User: The target is an archaeal DNA-binding protein: MAEFIPISQVKKMRSGINAKAEVKSKGDPRTVNLKNGGTVDVCDAVIADGETEDDQMKLTLWGDDIKAVNVGDVVVITNGYTNEFKGEVSLTKGKFGQMEVNPQ
The starting nanobody, numbered sequentially along its chain, is: EVQLVESGGGLVQPGRSLTLSCAASGFTFSLYMMGWYRQAPGKQRELVAAINSGGTYYADSVKGRFTISRDNAKNSIYLQMNSLRPEDTALYYCARVDDNEYIELNVWGQGTQVTVSS

Folding the sequences together gives this model.
Amino acid sequence: MAEFIPISQVKKMRSGINAKAEVKSKGDPRTVNLKNGGTVDVCDAVIADGETEDDQMKLTLWGDDIKAVNVGDVVVITNGYTNEFKGEVSLTKGKFGQMEVNPQ
Amino acid sequence: EVQLVESGGGLVQPGRSLTLSCAASGFTFSLYMMGWYRQAPGKQRELVAAINSGGTYYADSVKGRFTISRDNAKNSIYLQMNSLRPEDTALYYCARVDDNEYIELNVWGQGTQVTVSS
């Protein structure tokens, strides 16, 4: 069983991230253009594993994952990664990771 | 400044082996997924292998023949390429992978040429 990294530490990491957190909010989807043509939807959510602001971060949801995740769900990301845009760090599962919703 | 410098490419005969190296600088190496990509003439750049703390990943076309490894103390990754075939001919790039399969965020080296020919 992989150990989960606290959200406060996930913000300092870039790859190989195993995290478990609750979805606290989910923004509106938006459409972005792919570099080779076509489009994909993206949606930002806030996830947390504690009560302080340091215990929460952005989760970026792409495509079909958007509808799979609802406020109140528990998500588990395995081998995820973070990126930074305009000073804001966001977690995503990425090409090499997995996301589970409300694992039993 | 992030720099990725590949070396070890060359001209080899089919069935032979090569080892590619990539030296990295300008970032905290151990935190990032690193990878090898290749681009054959007229083709799109494709992932060959990637490595992070969670493991290794290989394209189906190279599984069993290529091995990626990393040495965090030397800020380097390597690609051992065995049983080379003419279709492995390509420009091979080292990459710091910030992969989002929808938008390109990788940082790339300049590439090293591998040519497999009789």

Expert: All structures and binding effects here are computed, and only experiments could confirm them.

User: What happens with Ser53Phe, Val97Phe and Asp99Trp in the nanobody?

Expert: Predicted binding is reduced. In the starting design, our reference, Ser53 in CDR2 only grazes target Gly16, and Val97 in CDR3 grazes target Phe96. Asp99, also in CDR3, lies against target Lys95 and has a backbone hydrogen bond to target Tyr81. The variant has no reliable modelled placement. The large rings may crowd the interface, but no single edit can be blamed.

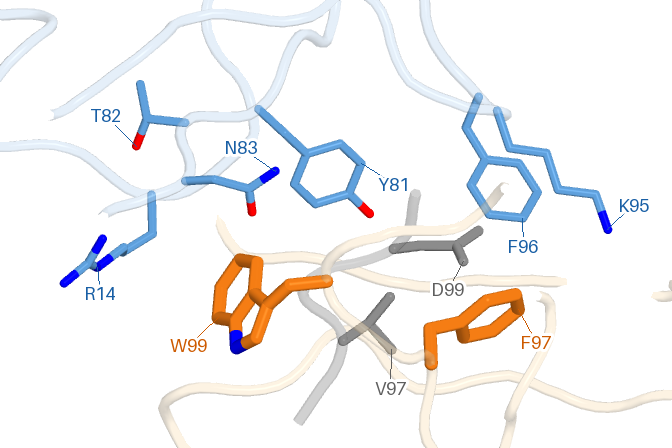
Asp99Trp and Val97Phe near target Tyr81, Lys95 and Phe96, with old side chains gray, new ones orange and target residues blue. These views use one predicted model apiece and draw its polar contacts as dashes; the description keeps to bonds found in a majority of the models.

User: What about Tyr102Arg in CDR3?

Expert: It is computed to be unfavorable. Tyr102 rests against target Val40 and Trp62, and with arginine the model cannot settle on a bound arrangement. A flexible, charged side chain probably suits this nonpolar patch less than an aromatic ring does.

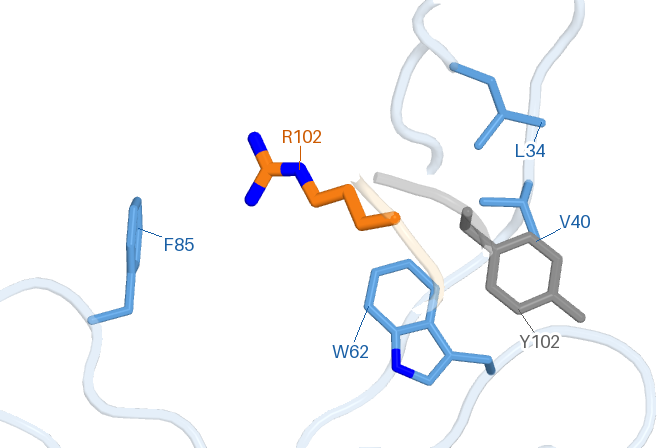
Tyr102Arg beside target Leu34, Val40 and Trp62.

User: How do Leu31Val, Asp99Thr and Glu101Phe fare together?

Expert: Predicted affinity falls. Leu31 in CDR1 leans on target Arg14 and has a backbone hydrogen bond to target Ser15. In CDR3, Asp99 meets target Tyr81 and Lys95, while Glu101 just brushes that lysine. The new contacts are uncertain. Removing acidic groups near a lysine could be costly, though this step does not separate the edits.

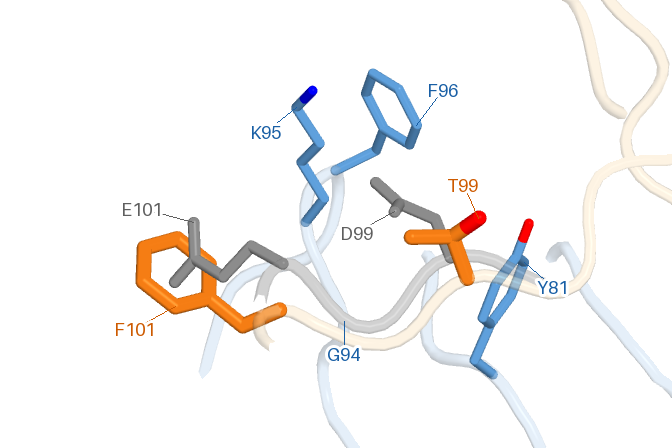
Asp99Thr and Glu101Phe near target Tyr81, Lys95 and Phe96.

User: And Ala50Phe in CDR2?

Expert: This edit is predicted to destabilize the complex. Ala50 sits against target Phe96, as do the binder's Met33, Leu47 and Tyr57. No dependable structure emerges with phenylalanine, perhaps because these neighbors leave too little room for another ring.

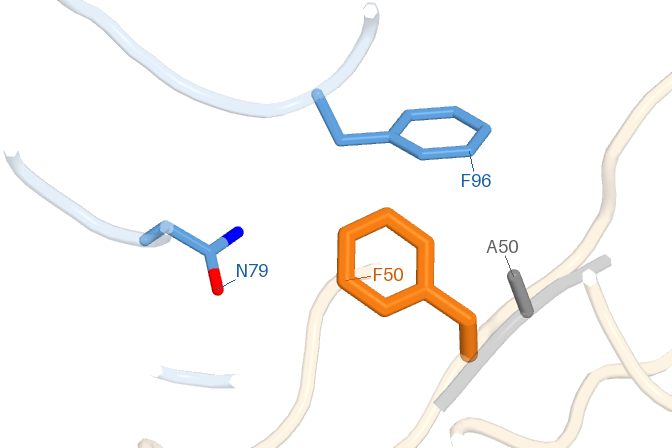
Ala50Phe with target Asn79 and Phe96.

User: What does Asn52Leu do in the same loop?

Expert: The nanobody is less likely to bind, by the model. Asn52 hydrogen bonds to target Asn79. Leucine is similar in size, but its side chain cannot form such a bond. That may explain the loss, although the variant's position on the target is unresolved.

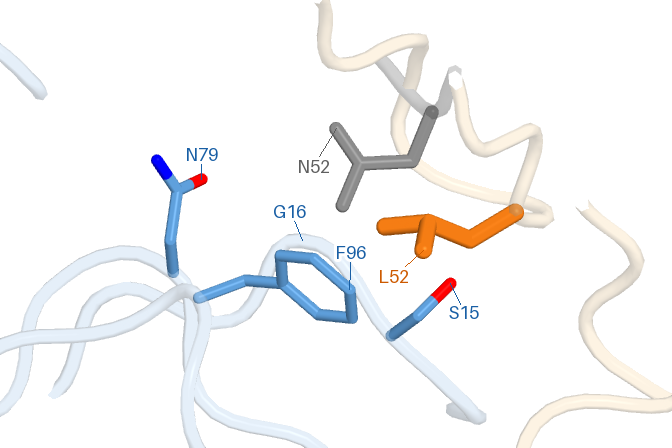
Asn52Leu near target Ser15, Gly16 and Asn79.

User: Suppose the step combines Leu31Asn, Met33Leu and Asp99Tyr.

Expert: The combination is computed to be unfavorable. In CDR1, Leu31 touches target Arg14 and Met33 touches target Phe96, and both have backbone hydrogen bonds to target Ser15. Asp99 adjoins target Tyr81 and Lys95. Reshaping both loops may disturb their fit, but without a trustworthy structure for the variant, the cause stays open.

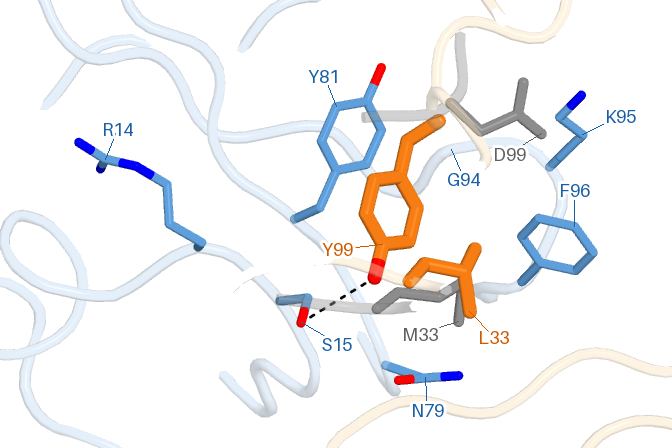
Asp99Tyr and Met33Leu among target Ser15, Tyr81, Lys95 and Phe96.

User: What about Met33Gly, Ser53Arg and Asp99Asn?

Expert: Predicted binding is reduced, and the bound arrangement is uncertain. Glycine removes the Met33 side chain that meets target Phe96. Arginine adds bulk and charge where Ser53 skims target Gly16, and asparagine removes Asp99's charge beside target Lys95. Any of these could contribute.

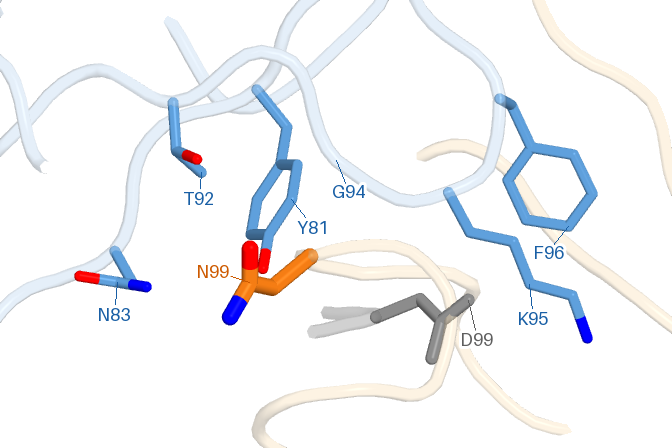
Asp99Asn, laid onto the earlier design's pose, near target Tyr81, Lys95 and Phe96.

User: How does Tyr57Met in CDR2 compare with the reference?

Expert: Predicted affinity falls, so the starting design remains the reference. Tyr57 both hydrogen bonds to target Asn79 and nestles against target Phe96. The variant cannot be placed reliably, but methionine has neither a hydroxyl nor a ring, and plausibly fills that double role poorly.

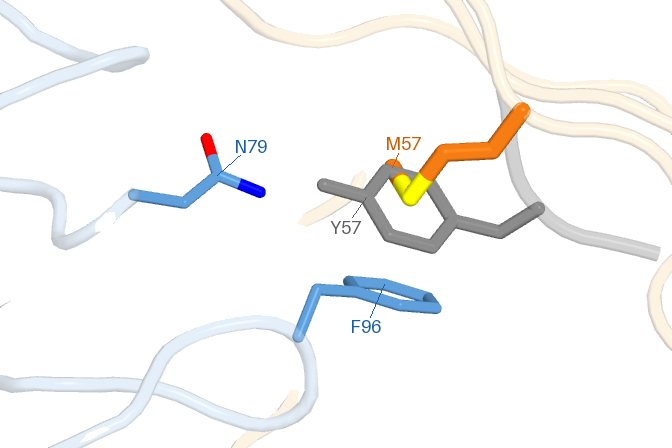
Tyr57Met beside target Asn79 and Phe96.

User: What happens with Asn100Gly in CDR3?

Expert: Predicted binding is improved, and this variant becomes the reference. Asn100 lies against target Trp62 and Tyr81, with a backbone hydrogen bond to the latter, whereas glycine only brushes target Tyr81 and Lys95.

Elsewhere, binder Asn52 gains a hydrogen bond to target Ser15, Asp99 settles against target Tyr81, and Glu104 forms a salt bridge with target Lys95. Binder Leu31 and Met33 lose their backbone bonds to target Ser15, and Ala50 loses contact with target Phe96. Glycine's flexibility may let the interface settle differently, to its net benefit.

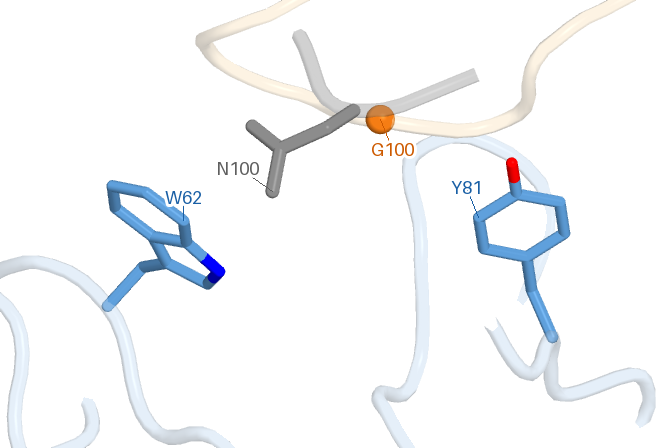
Asn100Gly with target Trp62 and Tyr81.

User: And Leu31Thr in CDR1?

Expert: It is computed to be unfavorable, so leucine stays. Both residues rest against target Arg14, and the contacts therefore do not explain the difference. Leucine may simply cover the nonpolar stretch of the arginine side chain better.

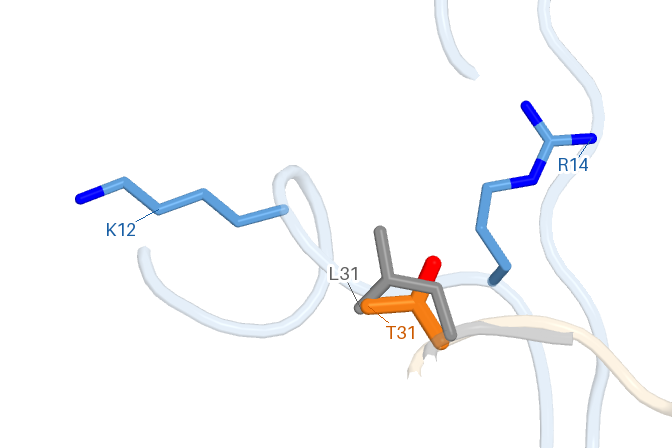
Leu31Thr near target Lys12 and Arg14.

User: What does Asp99Glu do in CDR3?

Expert: Predicted affinity rises sharply, and Glu99 joins Gly100 in the reference. Like aspartate, glutamate contacts target Tyr81 and Phe96 and shares a backbone-to-backbone hydrogen bond with target Lys95. It also hydrogen bonds to target Ser15, suggesting that the extra methylene gives useful reach while preserving the charge.

Binder Val97 now lies against target Phe96, while Tyr57 loses its bond to target Asn79. Binder Glu101 loses contact with target Gly94 but is also no longer close to target Asp65, which may relieve repulsion between like charges.

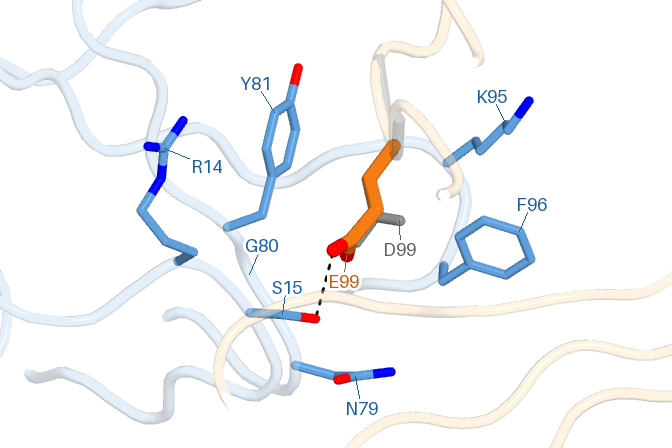
Asp99Glu among target Ser15, Tyr81, Lys95 and Phe96.

User: How about Tyr32Thr in CDR1?

Expert: It is predicted to destabilize the complex greatly, and is not kept. Tyr32 lies along target Arg14, and the threonine variant yields no convincing bound structure. An aromatic ring offers arginine a broad surface that a short side chain probably cannot replace.

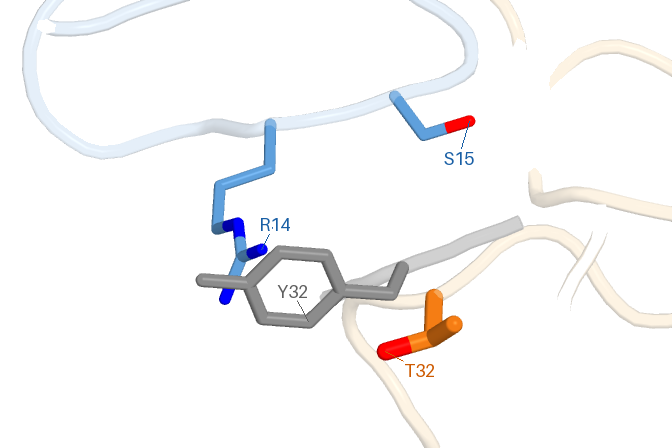
Tyr32Thr beside target Arg14 and Ser15.

User: What is the effect of Asn52His?

Expert: Predicted binding is reduced, so Asn52 stays. Its hydrogen bonds to target Ser15 and Asn79 give way to a histidine contact with target Gly16. Binder Tyr57 regains its bond to target Asn79, but Leu31 loses a backbone-to-backbone bond that it has with target Ser15 in the current reference. Together with the leucine result, this suggests that position 52 suits a compact amide.

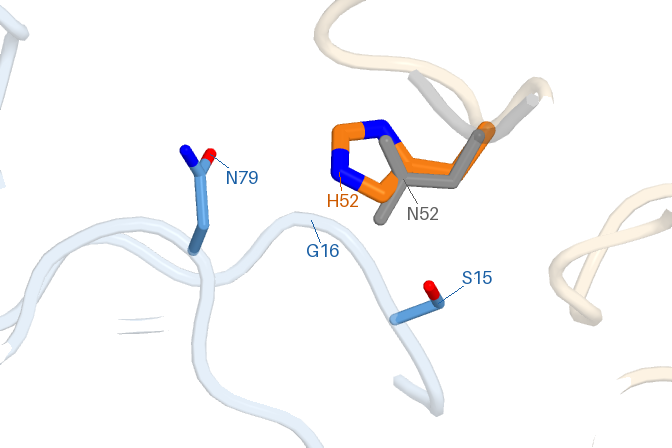
Asn52His near target Ser15, Gly16 and Asn79.

User: And Glu99Ile?

Expert: The nanobody is far less likely to bind, by the model, and the reference stands. Glu99 hydrogen bonds to target Ser15 while touching target Tyr81 and Phe96. Isoleucine's contacts are unresolved, but its branched, nonpolar side chain presumably lacks the reach and polarity for this site.

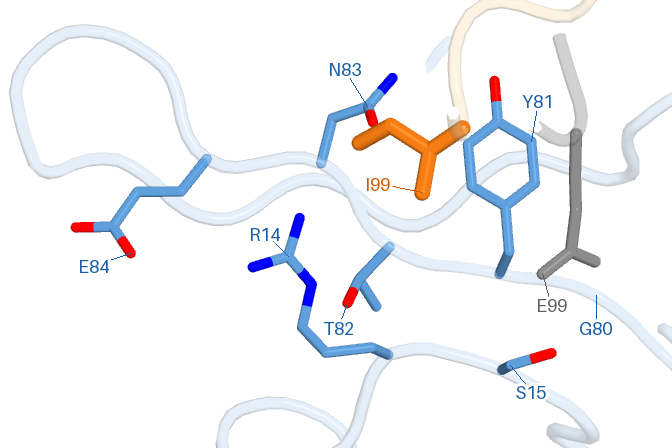
Glu99Ile, laid onto the earlier design's pose, near target Arg14, Ser15 and Tyr81.

User: What about Glu99Trp?

Expert: Predicted affinity falls steeply, so glutamate is retained. A ring might seem suited to target Tyr81 and Phe96, yet the model finds no reliable fit. Tryptophan is probably too bulky and unable to reproduce glutamate's bond to target Ser15.

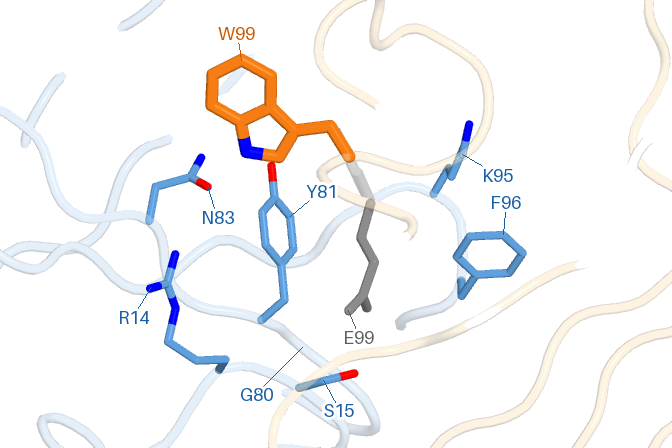
Glu99Trp, laid onto the earlier design's pose, near target Ser15, Tyr81 and Phe96.

User: How do Gly54Gln, Thr56Ile and Gly100Asn fare together?

Expert: They are predicted to stabilize the complex, and all enter the reference. In CDR2, Gly54 only skims target Gly16 and Asn79, whereas glutamine fits against both and hydrogen bonds to target Asn18. Position 56 makes no lasting target contact with either side chain. In CDR3, Gly100 has a backbone hydrogen bond to target Tyr81, and the restored asparagine bonds to that tyrosine while also touching target Trp62.

The added contacts may explain the gain, but no edit can be credited alone. In particular, this step does not show that asparagine now outperforms glycine at position 100.

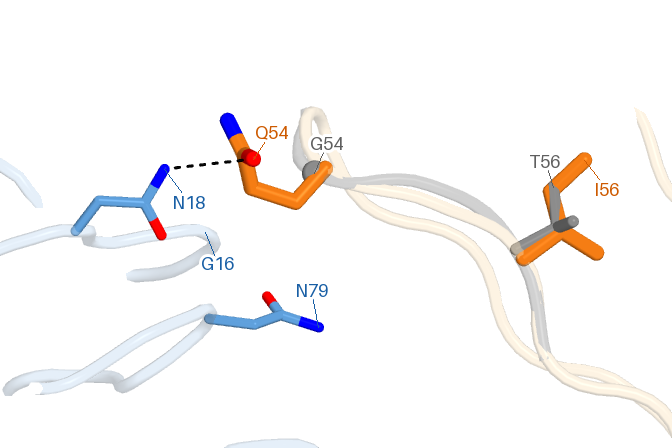
Gly54Gln and Thr56Ile with target Gly16, Asn18 and Asn79.

User: Which design is best overall?

Expert: The best differs from the start by Gly54Gln, Thr56Ile and Asp99Glu. Its predicted binding is greatly improved over the start, and its interface is modelled with confidence.

Its sequence is: EVQLVESGGGLVQPGRSLTLSCAASGFTFSLYMMGWYRQAPGKQRELVAAINSQGIYYADSVKGRFTISRDNAKNSIYLQMNSLRPEDTALYYCARVDENEYIELNVWGQGTQVTVSS

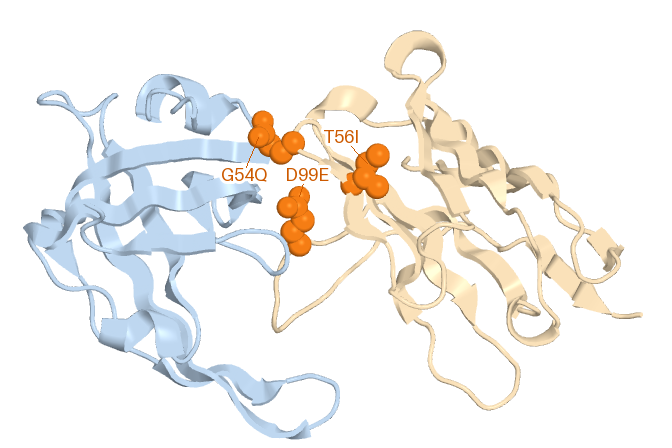
The whole final complex, with the target pale blue, the binder pale orange and side chains that differ from the start as orange spheres.

User: What does this target want from a binder?

Expert: The predictions most clearly favor glutamate at binder position 99, where it reaches target Ser15 while lying against target Tyr81 and Phe96. They favor aromatic side chains at Tyr32, against target Arg14, at Tyr57, against target Phe96, and at Tyr102, against target Val40 and Trp62. Leucine is preferred at 31, beside target Arg14, and asparagine at 52, bonding to target Ser15 and Asn79.

In the best model, nonpolar Met33, Leu47 and Val97 gather around target Phe96, and Ile103 meets target Trp62. Acidic Glu101 and Glu104 engage target Lys95, and Gln54 reaches target Asn18, although none of these binder positions is tested alone. Position 100 accommodates glycine or asparagine, possibly depending on the rest of the design.

The predictions argue against isoleucine or tryptophan at 99, a bulky ring at 50, leucine or histidine at 52, and trading the interface tyrosines for the nonaromatic side chains tried here.